Helix by helix: redesigning a minibinder against an amidotransferase-domain protein

The surface this binder covers is mostly helical. Nonpolar and aromatic side chains supply much of it, charged residues sit among them, and a loop at the start of the target chain adds to the site. The target is an Asn/Gln amidotransferase domain-containing protein from Strongylidae, and the sequence shown may be only one domain of it. The binder is a minibinder of 83 residues. Every structure and outcome here is computed: the rankings reflect how good an interface is predicted to be, and no experiment stands behind them.

Target sequence: MFRPEFAKQFMAIVEYYVDRKITKLRALEALRSFVTKVQDAAEYFEKENAWRISDERQILAMAEEALKANEKVAMKAATGHAKSLSKLRKLLVDRSNKRIEVEDAEKAIAMGLESLKKVQANVS

Starting binder sequence: MKINLKELEELAKRFAEGFLFAKSSLKASGKYGNSRAIQLLAVGFDLFVSLFKGDDDGYDDDEDEEDEEIAIKLFIRFLRKAQ

In silico complex, binder last:
């Protein structure tokens, strides 16, 4: 009937997401799981190593590594190919175990691609 | 997301009850101002709606949108009924 424990953990997830402690994707995964089996939200995210990565330098470094590992897709994305850009964004989010927010991944990929364009255009 | 109507109604009911309990707890605590409480409730609703969005693979999008609309209507209905 009434389930105060679910409501408590539901709002804990919402608060973590609003406070940028977890990503939207991780919030949704937790909610789906908690509908079936309610857990302590903080313990769940700690056990899953799910806390959001927010350091811009770290995210950029991860983006640059992803671009180097996927040069062909990166080259197409640098020309403005939308599907290649979406693929790189998804790869970065997935490699972080969904700990990088989609908007942050987008920004870091764009910054990494701008660096790639400058190198290709002229090194002299 | 494809679920039968009974499961959808139960899910909407549980989220509406959880949402109202959270709203009452925020109000009673006095811990959060109106802006913070509104933000948390709005975000909570957006997360609930997002649970019913399927993967975007380009097939059967109409079915996903229909489920989402039904879930929203049931959530609002149970929200009003519980008040």
């Amino acid at each position: 009937m009434f389930r105060p424990e679910f409501a408590k953990q539901f709002m804990a997830i919402v608060e973590y997401y609003v406070d940028r402690k977890i990503t939207k994707l991780r919030a949704l995964e937790a909610l789906r799981s908690f509908v079936t089996k309610v857990q302590d939200a903080a313990e769940y995210f700690e056990k899953e190593n799910a806390w959001r990565i927010s350091d811009e330098r770290q995210i950029l470094a991860m983006a640059e590594e992803a671009l180097k590992a996927n040069e062909k897709v990166a080259m197409k994305a640098a020309t403005g190919h939308a599907k290649s850009l979406s693929k790189l964004r998804k790869l970065l989010v997935d490699r972080s175990n969904k700990r990088i927010e989609v908007e942050d991944a987008e920004k870091a990929i764009a910054m990494g691609l701008e660096s790639l364009k400058k190198v290709q255009a002229n090194v002299s | 997301m494809k679920i039968n109507l009974k499961e959808l109604e139960e899910l909407a009911k549980r989220f509406a009850e959880g949402f109202l309990f959270a709203k009452s707890s925020l109000k009673a605590s006095g811990k959060y101002g109106n802006s913070r409480a509104i933000q948390l409730l709005a975000v909570g609703f957006d997360l609930f709606v997002s649970l019913f969005k399927g993967d975007d693979d380009g097939y059967d999008d109409d079915e996903d949108e229909e489920d989402e609309e039904i879930a929203i209507k049931l959530f609002i209905r149970f929200l009003r009924k519980a008040q």

In the starting model, two binder helices do most of the work. From helix 1, Phe15 lies against the target's Phe6, Phe10 and Val35, while Phe21 reaches the target's Phe2, Pro4 and Ala7. From helix 2, Leu47 sits among the target's Val14, Tyr17, Lys24, Ala27, Leu28 and Leu31, and Arg36 forms salt bridges with the target's Glu15 and Asp19. One feature looks awkward: binder Arg14 is close to the target's Arg3, and both are positively charged. This is the first working design, and each new design is compared with the working design of the moment.

1. The first design carries V43A, G44A and S50G, all in helix 2. Predicted affinity shows no real change, and the working design stays as it is. Val43 touches the target's Val14, Tyr17 and Val18; Ala43 keeps only Tyr17. Gly44 has light contact with Phe10 and Val14, which Ala44 makes firmer. Ser50 rests on Leu28, and Gly50 merely grazes Leu28 and Arg32. Elsewhere, binder Asp46 gains a hydrogen bond to Tyr17, while Arg36 loses its salt bridge with Glu15. Gains and losses may roughly offset each other.

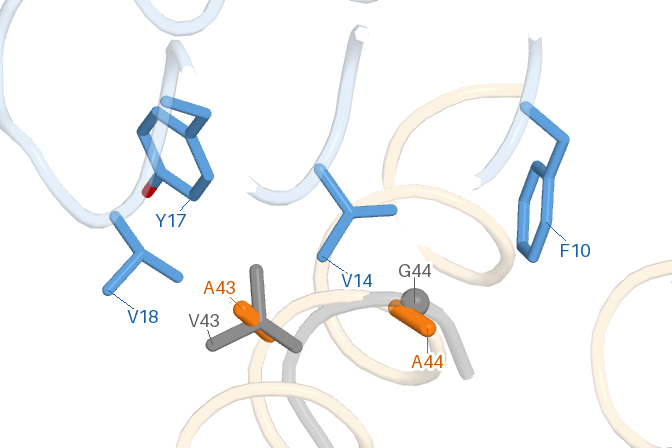
V43A and G44A on the binder, near the target's Phe10, Val14, Tyr17 and Val18; old side chains are gray, new ones orange and target residues blue. These views use one predicted model apiece and draw its polar contacts as dashes; the text goes by what most predictions agree on, which may be fewer bonds.

2. The next design combines R14N, E17L and L26V in helix 1 with L47N in helix 2. It ranks far lower, so the working design is kept. Leu47 is the residue surrounded by the target's Val14, Tyr17, Lys24, Ala27, Leu28 and Leu31. Arg14 sits near Arg3, whereas Glu17 and Leu26 have only light contacts, with Met1 and Met11. The variant's pose is too uncertain to read new contacts. A likely contributor is Asn47, a polar side chain where a nonpolar one had nonpolar neighbors, but the four substitutions are not separated.

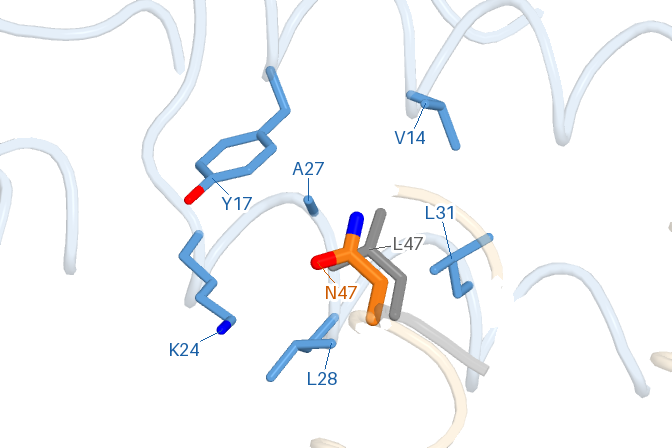
L47N on the binder, with the target's Val14, Tyr17, Lys24, Ala27, Leu28 and Leu31.

3. Here F21I in helix 1 joins V43L and S50Y in helix 2. The design is predicted to bind worse and is set aside. In the working design, Phe21 covers the target's Phe2, Pro4 and Ala7, Val43 meets Val14, Tyr17 and Val18, and Ser50 rests on Leu28. No reliable placement emerges for the replacements. Isoleucine lacks the aromatic ring of phenylalanine, which may matter beside Phe2, though either helix 2 change could also be responsible.

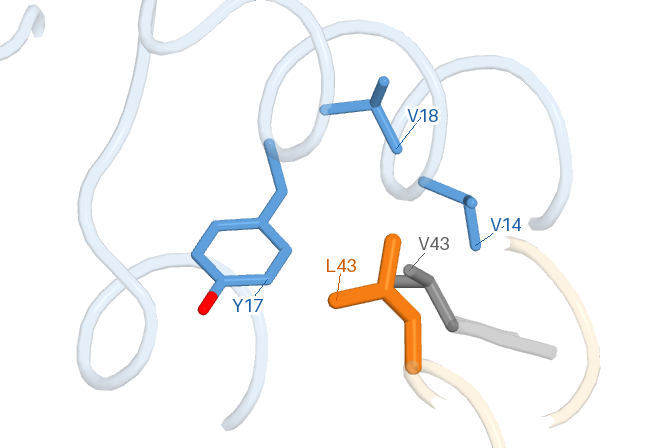
V43L on the binder, with the target's Val14, Tyr17 and Val18.

4. This design has three helix 2 substitutions: Q39W, L47M and L51Q. The predicted effect is negative, and the working design stands. Gln39 lies against the target's Val18, Leu47 fills its broad nonpolar neighborhood, and Leu51 touches Leu28, Leu31 and Arg32. The new interface is not modelled confidently enough to describe. Gln51 would put a polar group beside two leucines, one plausible cost among three changes.

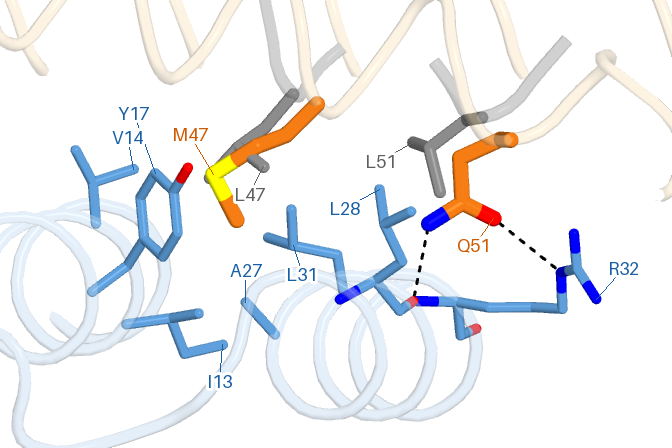
L47M and L51Q on the binder, with the target's Ile13, Val14, Tyr17, Ala27, Leu28, Leu31 and Arg32.

5. F21I and V43L return, now with L51V in helix 2. Predicted affinity is far lower, and nothing is carried forward. Phe21 and Val43 have the same starting contacts as before, and Leu51 again faces the target's Leu28, Leu31 and Arg32. The model gives no dependable view of the replacements. Valine is smaller than leucine and may fill less space there, but this trio cannot show how much each change costs.

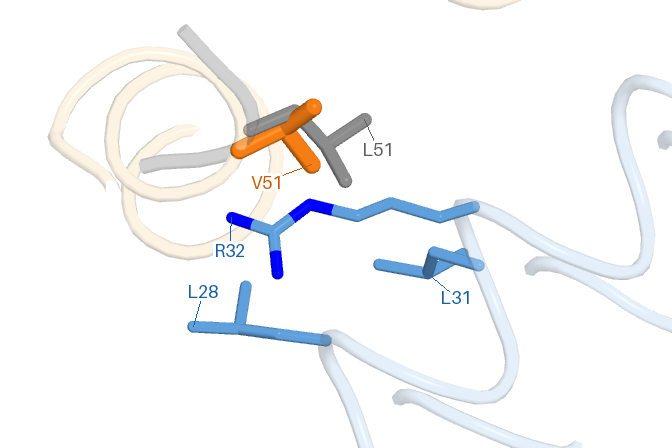
L51V on the binder, with the target's Leu28, Leu31 and Arg32.

6. The next design holds G44W, L47D and L51M, all in helix 2. These substitutions are expected to hurt badly, and the working design is retained. Gly44 only brushes the target's Phe10 and Val14, while Leu47 and Leu51 make broader nonpolar contact. With the new pose unresolved, the old contacts are the only guide. Asp47 would bring a negative charge to a largely nonpolar neighborhood, a probable penalty, although the bulky Trp44 is confounded with it.

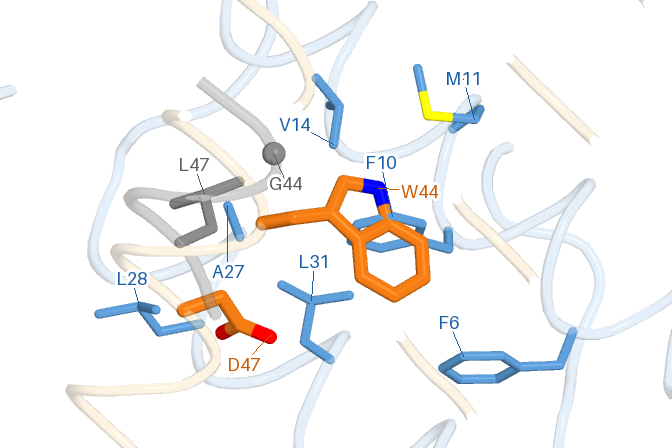
G44W and L47D on the binder, laid onto the earlier design's pose, with the target's Phe6, Phe10, Met11, Val14, Ala27, Leu28 and Leu31.

7. Now E17L in helix 1 comes with V43A and G44F in helix 2 and K53R in a loop. The design ranks lower, leaving the working design in place. Glu17 has light contact with the target's Met1, Val43 touches Val14, Tyr17 and Val18, and Gly44 lies lightly by Phe10 and Val14. Lys53 has no steady partner. The replacements cannot be placed with confidence. V43A appeared in the first design without a clear penalty, so the large Phe44 is one suspect, as is Leu17.

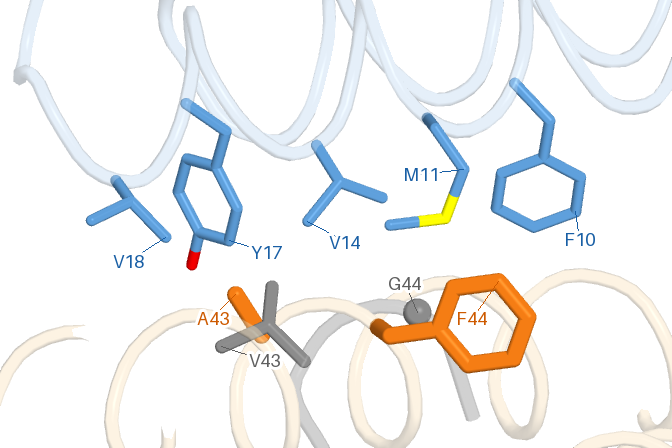
V43A and G44F on the binder, with the target's Phe10, Met11, Val14, Tyr17 and Val18.

8. R14V and G18R, both in helix 1, are paired with V43T in helix 2. This design is predicted to bind worse and is not kept. Arg14 is the residue close to the target's Arg3; Gly18 skims Ala7 and Phe10; Val43 meets Val14, Tyr17 and Val18. How the new side chains sit remains unclear. Val14 on the binder would remove one positive charge, but Arg18 adds another that is also much larger than glycine, which may be part of the trouble.

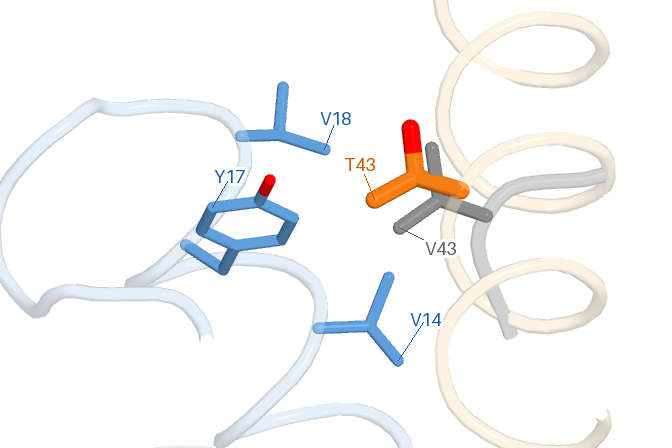
V43T on the binder, with the target's Val14, Tyr17 and Val18.

9. This design brings F15L in helix 1 together with S50Q and L51R in helix 2. The predicted effect is negative, and the working design continues unchanged. Phe15 lies against the target's Phe6, Phe10 and Val35; Ser50 meets Leu28; Leu51 contacts Leu28, Leu31 and Arg32. The variant's contacts cannot be trusted. Arg51 would place a positive charge near the target's Arg32, a plausible reason for the loss, with the missing ring at position 15 another.

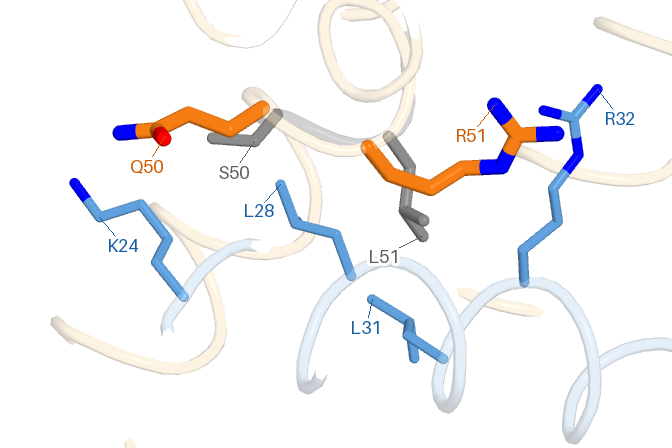
S50Q and L51R on the binder, with the target's Lys24, Leu28, Leu31 and Arg32.

10. R14E and G18A in helix 1 come with S50G in helix 2. Predicted affinity is higher, and this becomes the working design. Arg14 had been near a like charge; Glu14 instead forms a salt bridge with the target's Arg3 and also touches Phe6. Gly18 only skimmed Ala7 and Phe10, while Ala18 rests against Phe6 and Ala7. Gly50 gives up firm contact with Leu28 for light contact with Leu28 and Arg32. Replacing like charges with opposite ones is a good candidate for the gain, though the substitutions arrive together.

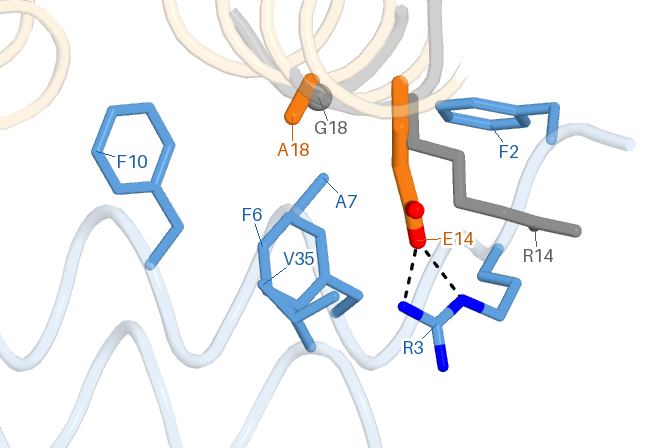
R14E and G18A on the binder, with the target's Phe2, Arg3, Phe6, Ala7, Phe10 and Val35.

11. Built on that design, the next has F15Y in helix 1, L47S in helix 2 and D56Y in a loop. It ranks far lower, and the working design holds. Phe15 now lies against the target's Phe6, Phe10, Leu31 and Val35, and Leu47 keeps its broad set of neighbors. Asp56 has slight contact with Lys90. No trustworthy pose shows what replaces them. Ser47 is both smaller and more polar than leucine, which probably hurts, but Tyr15 also adds a polar group to a nonpolar setting.

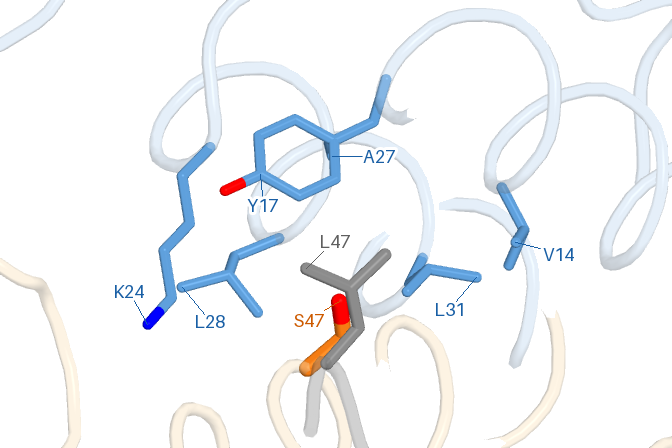
L47S on the binder, with the target's Val14, Tyr17, Lys24, Ala27, Leu28 and Leu31.

12. Four helix 2 substitutions come together: R36H, Q39E, L40Y and V43N. The design is predicted to bind far worse and is dropped. This time the contacts are readable. His36 has no steady contact, so the salt bridges from Arg36 to the target's Glu15 and Asp19 are gone. Glu39 touches Val18 only lightly. Tyr40 gains a hydrogen bond to the backbone of Met11 but loses Val18, and Asn43 loses Val14. Binder Phe21 and Ser25 both gain contact with Met11. Losing the charge pairing at position 36 may outweigh these gains.

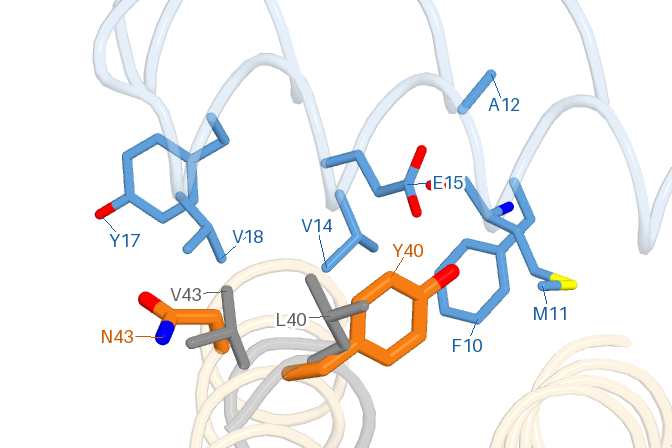
L40Y and V43N on the binder, with the target's Phe10, Met11, Ala12, Val14, Glu15, Tyr17 and Val18.

13. I3Y in a loop, V43A in helix 2 and E66P in helix 3 make up this design. It ranks higher and becomes the working design. Ala43 keeps contact with the target's Tyr17 but gives up Val14 and Val18. Positions 3 and 66 have no steady target contact before or after. The contacts therefore do not explain the improvement. What can be said is that the smaller side chain at 43 is tolerated here.

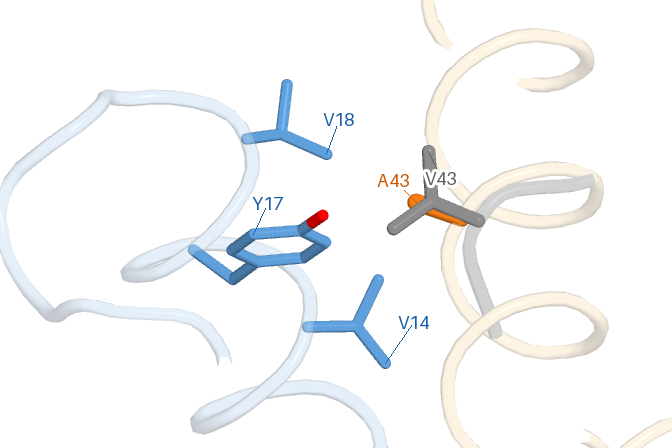
V43A on the binder, with the target's Val14, Tyr17 and Val18.

14. The next design combines A22Y in helix 1, L51I in helix 2, G58S in a loop and D67Q in helix 3. These substitutions are expected to help, and the working design moves forward with them. Ala22 touched only the target's Met11; Tyr22 reaches Phe10, Met11 and Val14 and hydrogen-bonds to Glu15. Ile51 keeps its predecessor's contacts with Leu28 and Arg32, including a hydrogen bond from its own backbone to Arg32. Ser58 loses a light touch on Leu25, and residue 67 has no steady contact either way. Phe21 gains Met11, while Arg36 loses its salt bridge with Glu15. The larger, aromatic Tyr22 is the most visible gain, though not an isolated one.

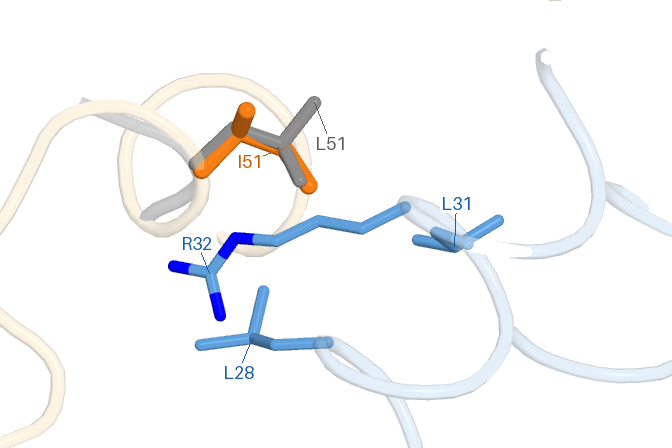
L51I on the binder, with the target's Leu28, Leu31 and Arg32.

15. This design has F21L in helix 1, D56E in a loop and I76R in helix 3. Predicted affinity is lower, so the working design remains. Phe21 lay against the target's Phe2, Ala7 and Met11; Leu21 only grazes the first two and loses the third. Positions 56 and 76 lack steady contact in both versions. Ile51 gains Leu31, but Ala18 loses Phe6 and Tyr22 loses Val14. The loss of the aromatic ring at position 21 fits the result, without proving the cause.

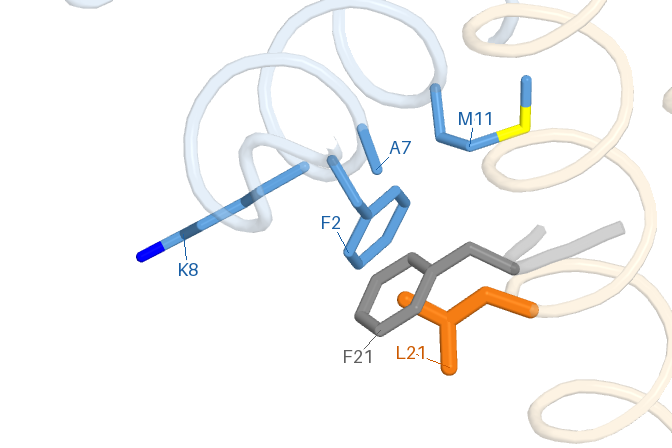
F21L on the binder, with the target's Phe2, Ala7, Lys8 and Met11.

16. Four helix 1 substitutions follow: F15I, E17I, F21V and S25R. The predicted effect is strongly negative, and none is kept. Ile15 retains the target's Phe10 but loses Phe6, Leu31 and Val35. Ile17 still touches Phe2, whereas Val21 and Arg25 have no steady contact. Glu10 gains a hydrogen bond to the backbone of Met1, and Glu14 and Phe19 gain contacts with Arg3 and Met11, but Ala18 and Tyr22 lose some of theirs. Replacing two aromatic side chains with smaller aliphatic ones probably costs more than the new contacts return.

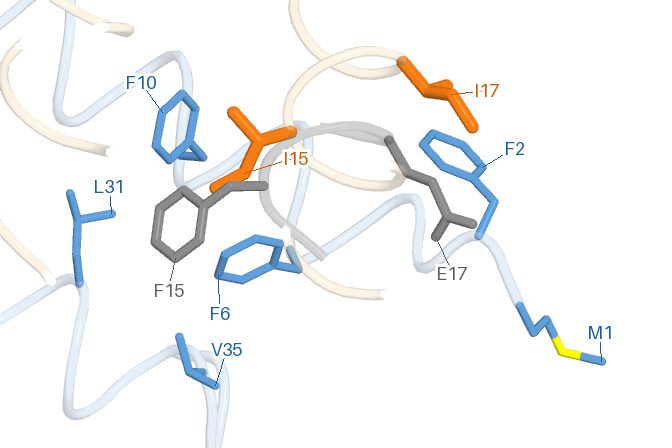
F15I and E17I on the binder, with the target's Met1, Phe2, Phe6, Phe10, Leu31 and Val35.

17. Helix 1 changes again, with E17M, F21L and K23E. The design ranks lower and is left behind. Met17 keeps contact with the target's Phe2, as Glu17 had, but Leu21 retains only a light touch on Ala7. Residue 23 has no steady contact in either form. Ile51 gains Leu31, while Phe15 loses Val35, Ala18 loses Phe6 and Tyr22 loses Val14. The smaller, nonaromatic side chain at 21 again offers a plausible explanation, with E17M still in the mix.

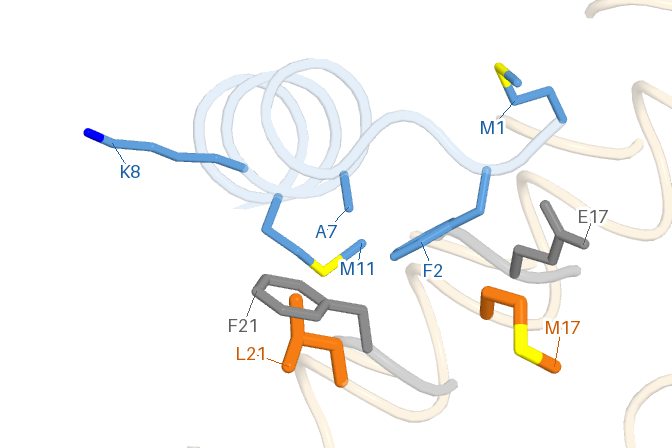
E17M and F21L on the binder, with the target's Met1, Phe2, Ala7, Lys8 and Met11.

18. F21I in helix 1 meets Q39L in helix 2 and D55W in a loop. The design is predicted to bind far worse, and the working design is unchanged. Ile21 keeps the target's Phe2 but loses Ala7 and Met11. Leu39 still touches Val18. Trp55 trades light contact with Arg32 for firmer contact with Leu25 and Leu28, while Tyr22 loses Val14. The lost contacts at 21 fit the direction, but they do not fully explain so large a drop.

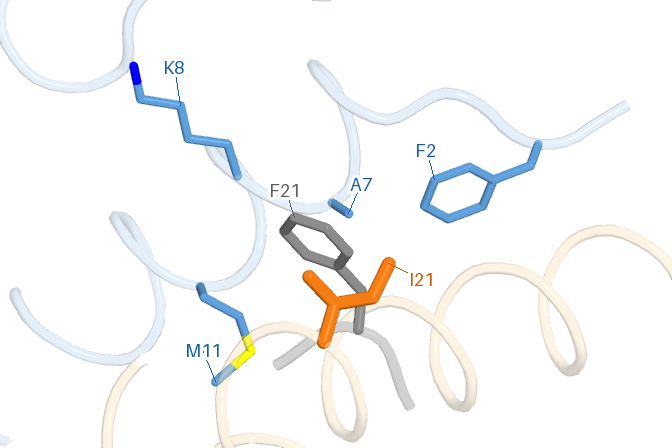
F21I on the binder, with the target's Phe2, Ala7, Lys8 and Met11.

The best design overall is therefore the fourteenth, which also carries the substitutions kept from the tenth and thirteenth. It is predicted to bind far better than the starting design, and its interface is modelled with confidence.

Final binder sequence: MKYNLKELEELAKEFAEAFLFYKSSLKASGKYGNSRAIQLLAAGFDLFVGIFKGDDDSYDDDEDEPQEEIAIKLFIRFLRKAQ

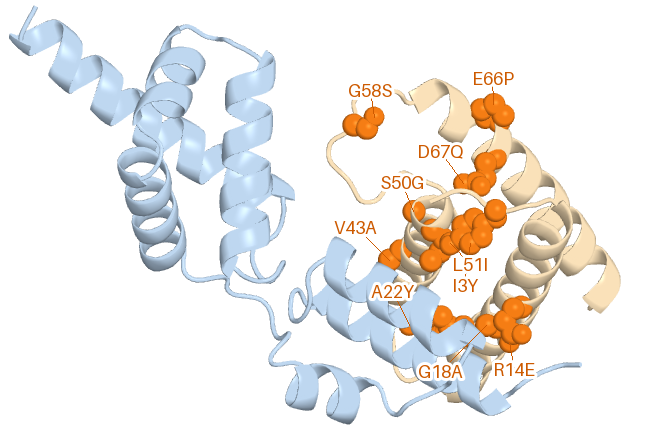
The whole final complex, with the target in pale blue, the binder in pale orange and the side chains that differ from the start as orange spheres.

What does this target want from a binder? The predictions favor a nonpolar core from both helices. At position 47, leucine is the choice to keep: asparagine, aspartate, serine and methionine all appear in designs that rank lower, always in company. At 15 and 21, they favor phenylalanine. Every design replacing either one falls, although other substitutions are always present.

Charge matters around that core. Glutamate at 14 pairs with the target's Arg3, while designs with asparagine or valine there rank lower. Arginine at 36 pairs with Asp19 in the final model, and the one design replacing it does far worse. Binder Asp46 and Asp57 also form predicted salt bridges, with Lys24 and Arg89.

Size needs care. Alanine at 18 and tyrosine at 22 belong to designs that improve. Glycine is accepted at 50, where designs with tyrosine or glutamine fall. Position 43 tolerates alanine in some settings, while the designs with leucine, threonine or asparagine lose. At 44, glycine remains, and designs with tryptophan or phenylalanine rank lower. At 51, leucine and isoleucine both serve, but designs with valine, methionine, glutamine or arginine do not.

The predictions advise against polar groups at 47, smaller aliphatic replacements at 21, and a positive charge at 14 facing Arg3. They also favor leaving Glu17 and Gln39 alone, since every design changing either ranks lower. Because substitutions came in groups, these are leads to test one at a time, not settled rules.